A binder for this site on the polymerase nucleotidyl transferase domain-containing protein from Hyphomicrobiales faces several kinds of chemistry at once. An exposed aromatic patch lies beside a strand of alternating charges, and nearby loops offer backbone groups for hydrogen bonding. All structures and outcomes described here are computed predictions, with no affinity measurements behind them.

Target sequence: MTMRPSEALEMHRETIREILSRYPVSNPRVFGSVARGEDTEESDLDILVTPQPSLDYFELFRAQNEVGAAIGHSVDLRLDGEFSPRVLRRIQRDFTAL

Starting minibinder, 69 residues: MDIKEEVRYMLEWPLNYIERGLEAAKEFVKEAKKKKNKKEASKIYKEFLEKVERRLKNLRKQAEEDLNS

Here is the predicted structure of the unmutated complex.
């Protein structure tokens, strides 16, 4: 019995915030199919964060796994710098703050 | 900013975080061997490498699209 990631987000919003607060990241925002209201049960929960300079990608991966385990759903945790400025401007129209 | 600069920005920015992440992951495996948790650590390491590969593939795809537009 699998929820859509949009439903998991609504149920676990505070838990997601608490987990992310323990990592050197800030400004979590949801994007992708969840942000557009187009998610299915197979969709990831896509979250974009701003890294502090100390962050490394393995630490990001562990944060991603911790959030996914807590909400029971696949999570894709991404960094601002993964996108060109043009792409970032395009996807930010959909952003939903955590 | 022209397209070449945008592609360089995308590639240079995440590479710093990925490089440090690879070093951190190697250290994680090294520490797990000392504690005899190497099976779990190896699984986590493999999954991390898969995330790195996916991100590099996505970065290349985004760069190709930007250069062709």
């Amino acid at each position: 019995m699998t929820m859509r990631p949009s439903e998991a987000l609504e149920m676990h919003r505070e838990t997601i915030r608490e987990i992310l607060s323990r990592y050197p990241v800030s400004n979590p925002r949801v994007f992708g199919s969840v942000a557009r209201g187009e998610d299915t049960e197979e969709s990831d929960l896509d979250i974009l964060v701003t890294p502090q300079p100390s962050l490394d990608y393995f630490e990001l991966f562990r944060a991603q796994n911790e959030v996914g385990a807590a909400i029971g759903h696949s999570v894709d945790l991404r960094l601002d710098g993964e996108f060109s400025p043009r792409v970032l401007r395009r996807i930010q129209r959909d952003f939903t703050a955590l | 900013m022209d397209i070449k600069e945008e592609v360089r920005y995308m590639l240079e920015w995440p590479l710093n975080y990925i490089e440090r992440g690879l070093e951190a992951a190697k250290e994680f495996v090294k520490e797990a061997k000392k504690k005899k948790n190497k099976k779990e650590a190896s699984k986590i390491y493999k999954e991390f490498l898969e995330k790195v590969e996916r991100r590099l593939k996505n970065l290349r795809k985004q760069a190709e699209e930007d250069l062709n537009s």

Residues belong to the binder unless labelled as the target's. On binder helix 1, Y17 lies against target P51, L55 and L79, while A24, A25 and F28 gather around target F58. On helix 2, F48 covers the aromatic patch of target Y57, F58 and F61, and K51 and R55 form salt bridges with target D76.

The first mutant, A25G+K51F, is predicted to be harmless, with no clear gain. Glycine gives up most of the contact with target F58. F51 loses the lysine's salt bridge and its hydrogen bonds to target Q64 and the L77 backbone, but reaches target L60. R55 takes over those hydrogen bonds, which may cushion the exchange. The starting design stays.

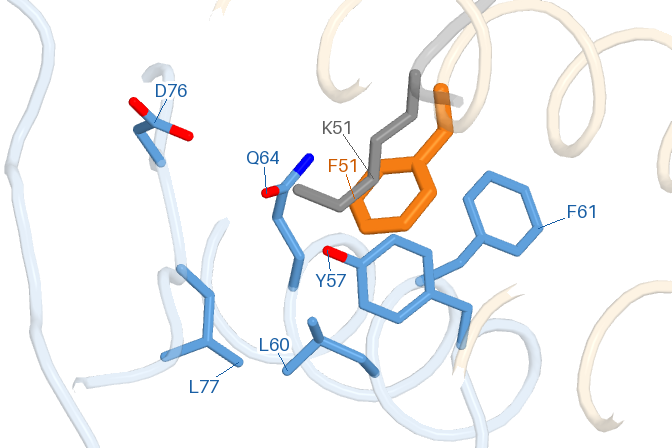
K51F beside target Y57, L60, F61, Q64 and D76, with the old side chain gray, the new one orange and target residues blue. Each close-up shows one of several predicted models, with close polar atoms joined by dashes; the text counts only contacts that most of the models share.

With E6Y+M10E+A25F+L59I, predicted affinity decreases sharply. No reliable binding pose emerges, so any explanation rests on the old contacts. E6Y removes a salt bridge to target R86, M10E puts a charge where methionine met target S84, and A25F may crowd target F58. L59 only grazed target E82.

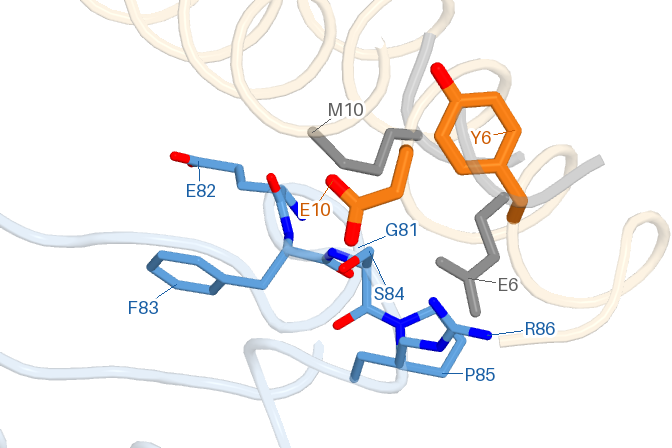
M10E and E6Y laid onto the earlier design's pose, near target G81 through R86.

E47G+F48L, in helix 2, is predicted to be harmful. Leucine still touches target Y57, F58 and F61, but G47 nearly loses touch with target F61. A smaller side chain at 48, lost packing at 47 and glycine's weak helix propensity could each contribute.

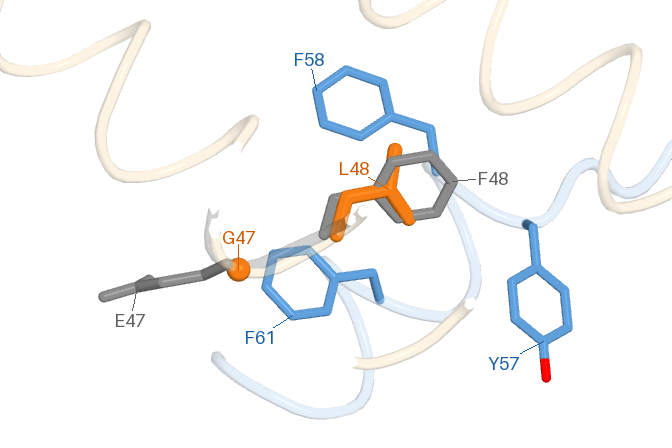
F48L and E47G facing target Y57, F58 and F61.

For M10S+G21L+R55Y+L59K, predicted affinity decreases greatly, and the binder cannot be placed with confidence. Tyrosine cannot reproduce the salt bridges from R55 to target D76 and E82. G21 sat close to target D56, Y57 and F58, where leucine may not fit. Neither effect can be separated from the changes near target S84 and E82 at positions 10 and 59.

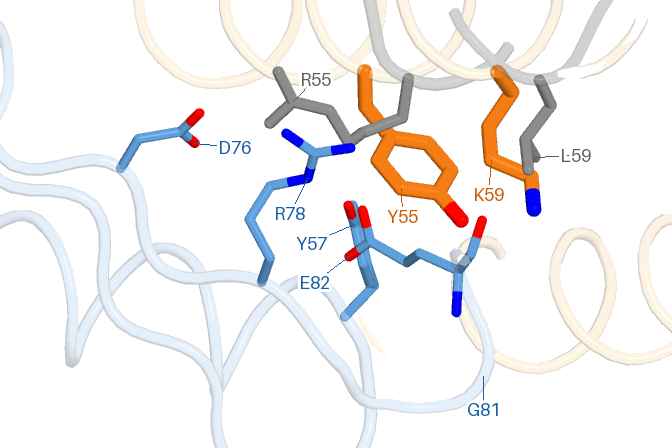
R55Y and L59K laid onto the earlier design's pose, near target Y57, D76, R78 and E82.

A24G+F48T is predicted to be very harmful, leaving the pose uncertain. Both original side chains touched target F58, and both replacements are smaller and less suited to a helix. The pair probably leaves the aromatic patch poorly covered.

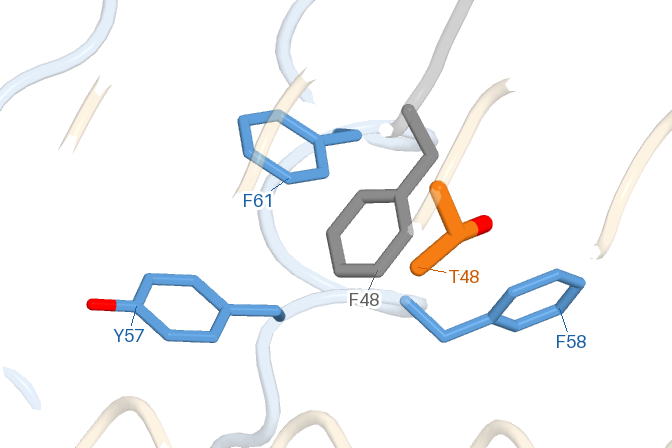
F48T with target Y57, F58 and F61.

Next comes F28W+E47V, and predicted affinity decreases steeply. F28 rested on target F58, and E47 on target F61. The larger indole may fit badly, or branched valine may strain helix 2, but there is no dependable pose against which to check either idea.

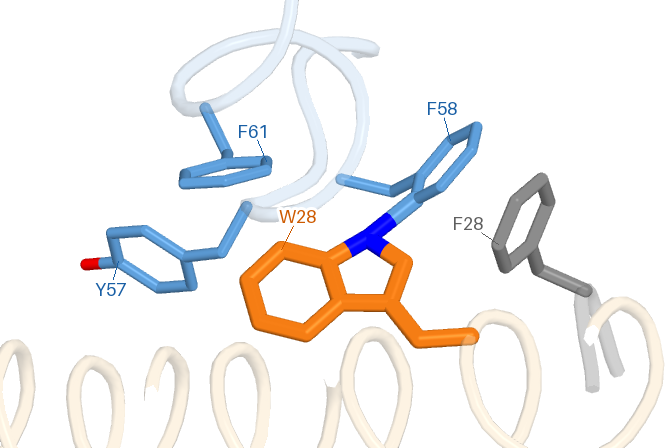
F28W near target Y57, F58 and F61.

With W13T+K51F, predicted affinity increases. T13 gives up the tryptophan's contact with target G81, and Y9 leaves target P85, while D66 gains a hydrogen bond to target S84. F51 again lies against target Y57, L60, F61 and Q64, with R55 inheriting the lysine's hydrogen bonds. K51F brought no gain alongside A25G, so its partner seems to matter: W13T may help, or A25G may have masked a benefit. Both W13T and K51F are carried forward.

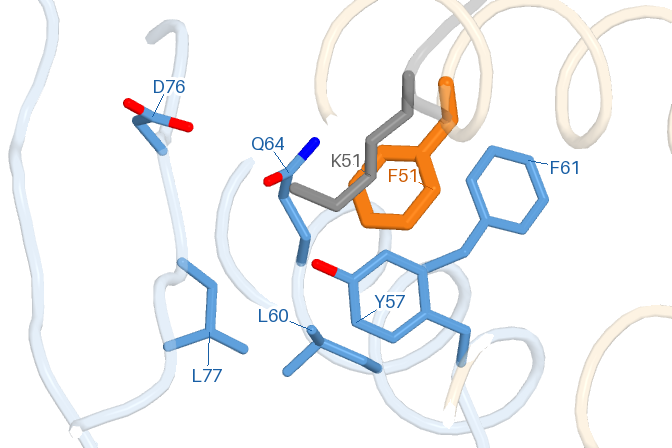
K51F among target Y57, L60, F61, Q64, D76 and L77.

On that background, I18L+R20L is predicted to be strongly harmful. L18 only brushes target Y57, which isoleucine packed against, and L20 cannot make the arginine's hydrogen bonds to the backbone of target P53 and L55. Neighbouring Y17 also loses target L55. Together these changes suggest a loosening of the middle of helix 1 against the target, though neither mutation can be blamed alone.

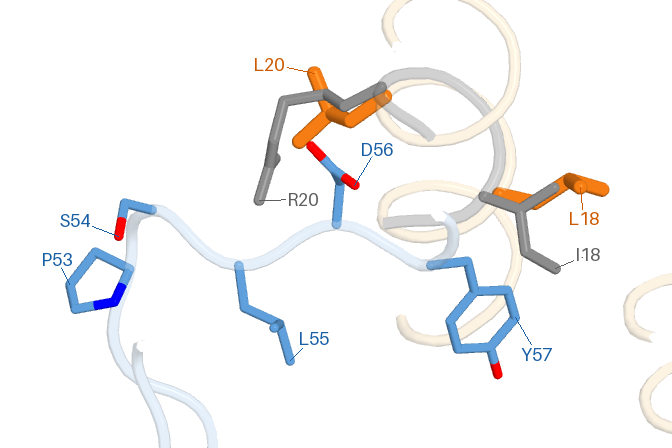
R20L and I18L along target P53 through Y57.

I44Y+F48N+L59R+Q62M brings a large decrease in predicted affinity and no trustworthy pose. Asparagine puts a small polar group against the aromatic patch, while Y44 adds bulk near target F58. Further along helix 2, R59 replaces a leucine that touched target E82, and methionine cannot keep the hydrogen bond from Q62 to that residue's backbone. Any of these could matter.

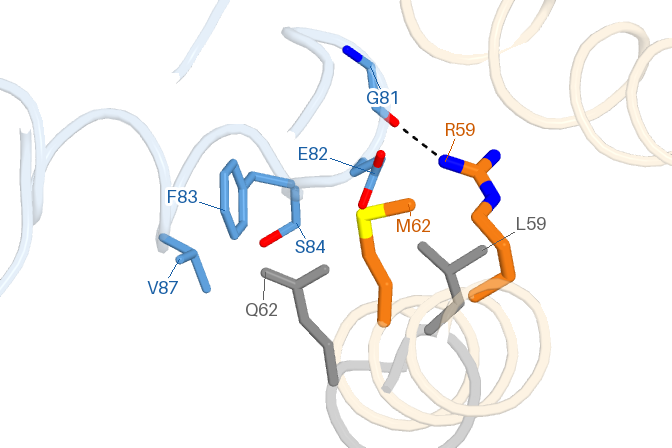
Q62M and L59R near target E82, F83, S84 and V87.

I18V+F28R+E47R+F48Y is predicted to be very harmful, and its placement is unresolved. All four positions touched the aromatic patch. Valine trims the side chain at target Y57, arginines bring positive charge beside target F58 and F61, and tyrosine adds a hydroxyl. The combination is plausibly too polar for this surface.

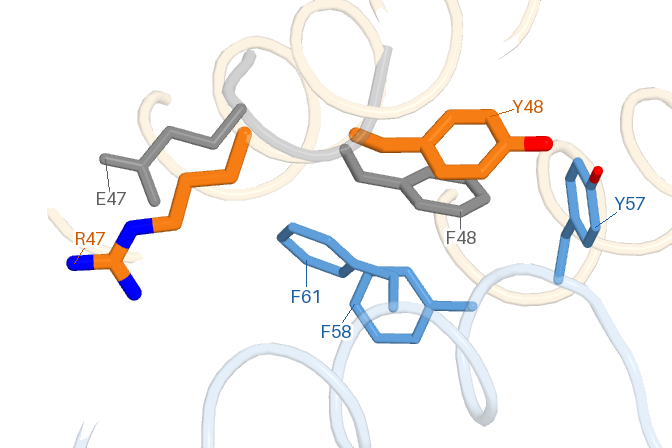
F48Y and E47R opposite target Y57, F58 and F61.

For Y17D+D66E, predicted affinity decreases sharply. D17 keeps the backbone hydrogen bond to target Y57 but loses the ring's contacts with target P51, L55 and L79. E66 retains the bond to target S84 and adds a salt bridge to target R86. The likelier cause is therefore aspartate, whose charge is costly to strip of water in a nonpolar site.

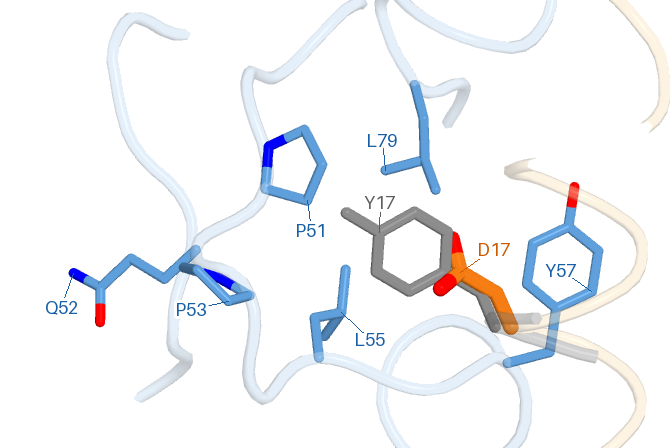
Y17D with target P51, L55, Y57 and L79.

Y9M+M10S is predicted to be helpful. Y9 had no lasting contact, and M9 only grazes target G81. S10 gives up the methionine's packing on target E82, F83 and S84. Meanwhile R55 gains a hydrogen bond to target Y57 but loses its salt bridge to target E82. These contacts do not readily explain the gain. The mutant becomes the best design so far.

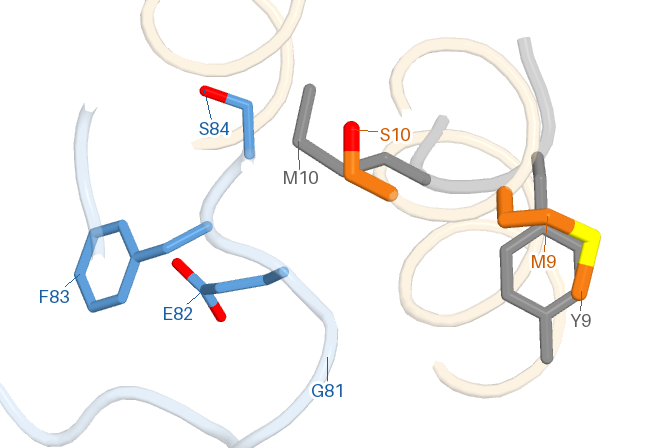
M10S and Y9M beside target G81, E82, F83 and S84.

With S10W+R20K+F51K+N58D, predicted affinity increases. W10 spreads across target E82 through P85 and hydrogen-bonds to the backbone of target G81 and F83. D58 forms a salt bridge with target R78, where asparagine had no steady partner. The restored K51 recovers its polar contacts with target Q64, D76 and L77. K20 loses the arginine's backbone hydrogen bonds, so those appear dispensable here. The gain belongs to the set, and all four mutations are kept.

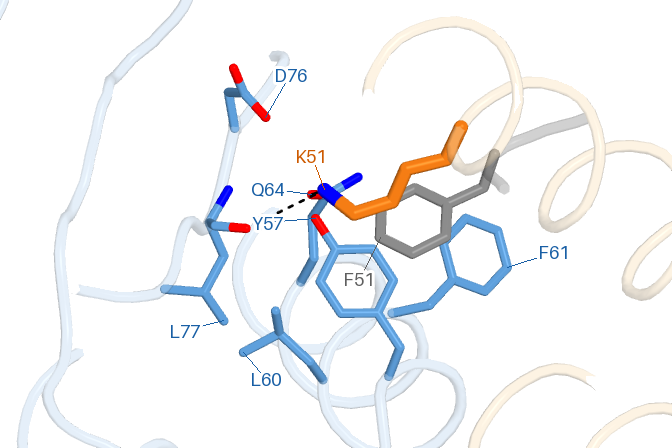
F51K among target Y57, F61, Q64, D76 and L77.

P14A+A25M+K51I+D58E is predicted to be strongly harmful. I51 holds only target F61, offering neither lysine's polar bonds nor phenylalanine's broad packing. E58 still pairs with target R78 but approaches the like charge of target E82. A14 has less contact with target G81, while M25 stays on target F58. Positions 51 and 58 are plausible causes, though neither is isolated.

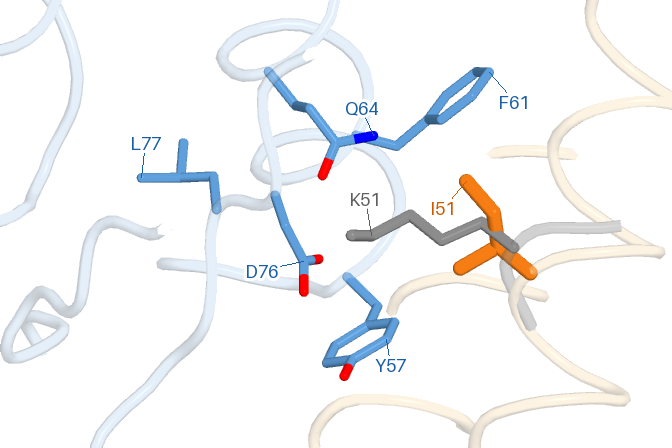
K51I with target Y57, F61, Q64, D76 and L77.

Y17V+Q62Y leaves predicted affinity about unchanged. V17 keeps the backbone hydrogen bond and nestles against target D56, Y57 and L79, which suggests that a smaller nonpolar residue can serve where aspartate fared poorly. Y62 loses hydrogen bonds to the backbone of target E82 and S84 but still contacts target F83 and V87. Neither mutation is kept.

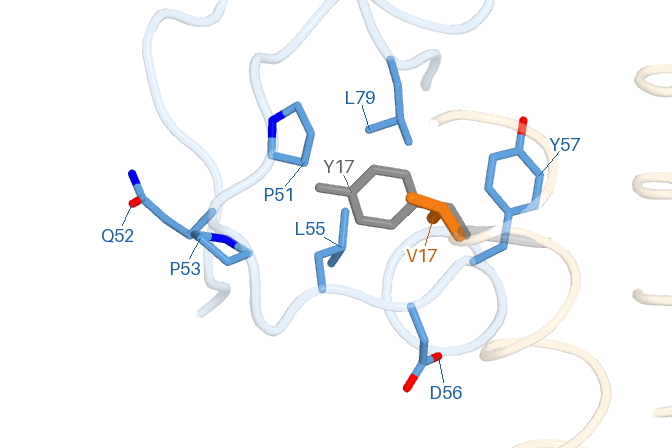
Y17V near target P51, L55, D56, Y57 and L79.

With W10L+A25Y+F48E+Q62Y, predicted affinity decreases greatly, and no convincing pose remains. E48 points a charge at the aromatic patch, Y25 may crowd target F58, and leucine cannot make the hydrogen bonds of W10. Q62Y was tolerated alongside Y17V, so suspicion falls more on the other three.

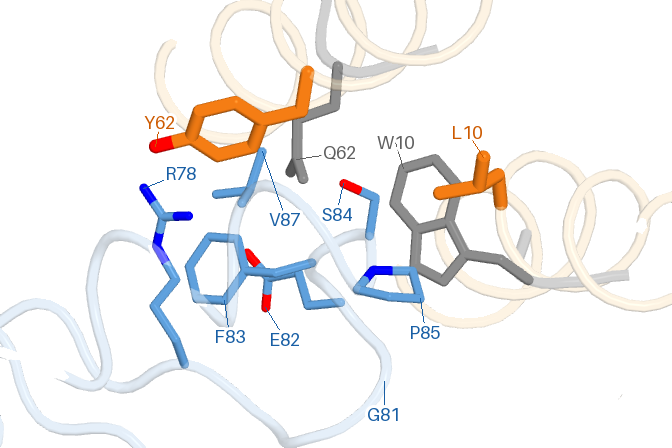
Q62Y and W10L near target G81 through P85 and V87.

The best design overall comes from the S10W+R20K+F51K+N58D mutant. Relative to the start it carries Y9M+M10W+W13T+R20K+N58D, with lysine back at 51. Its predicted affinity is far higher, and its interface is modelled with confidence.

Final sequence: MDIKEEVRMWLETPLNYIEKGLEAAKEFVKEAKKKKNKKEASKIYKEFLEKVERRLKDLRKQAEEDLNS

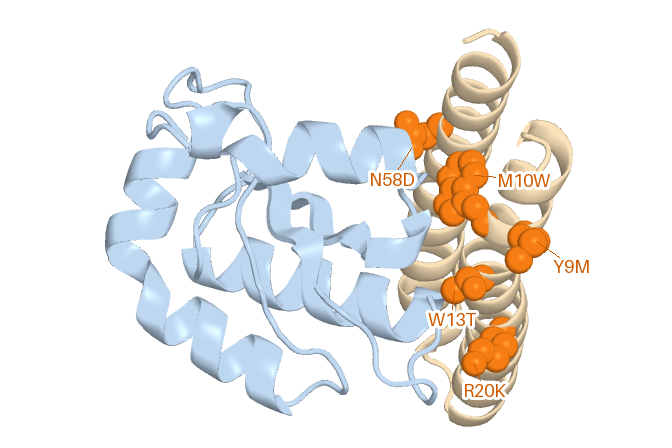
The whole final complex, with the target pale blue, the binder pale orange and side chains that differ from the start as orange spheres.

The predictions favor a close, largely nonpolar fit over target Y57, F58 and F61. F48 spans that patch, supported by I18, F28, I44, E47 and alanines at 24 and 25. Every mutant that replaces F48 loses predicted affinity, although each carries other mutations too. Position 17 suits tyrosine or valine, packed against target L79 with its backbone bonded to target Y57.

Along the charged strand, the predictions favor R55 opposite target D76 and aspartate at 58 opposite target R78. Position 51 accepts either a hydrogen-bonding lysine or a broadly packing phenylalanine. From target G81 to V87, the favored design uses W10 and Q62 for both packing and backbone hydrogen bonds, with E65 and D66 pairing with target R86.

The changes to avoid, as inferred from combined mutations, are small or polar residues at 48, a negative charge at 17, large aromatics crowding target F58, and the joint loss of contacts at 18 and 20.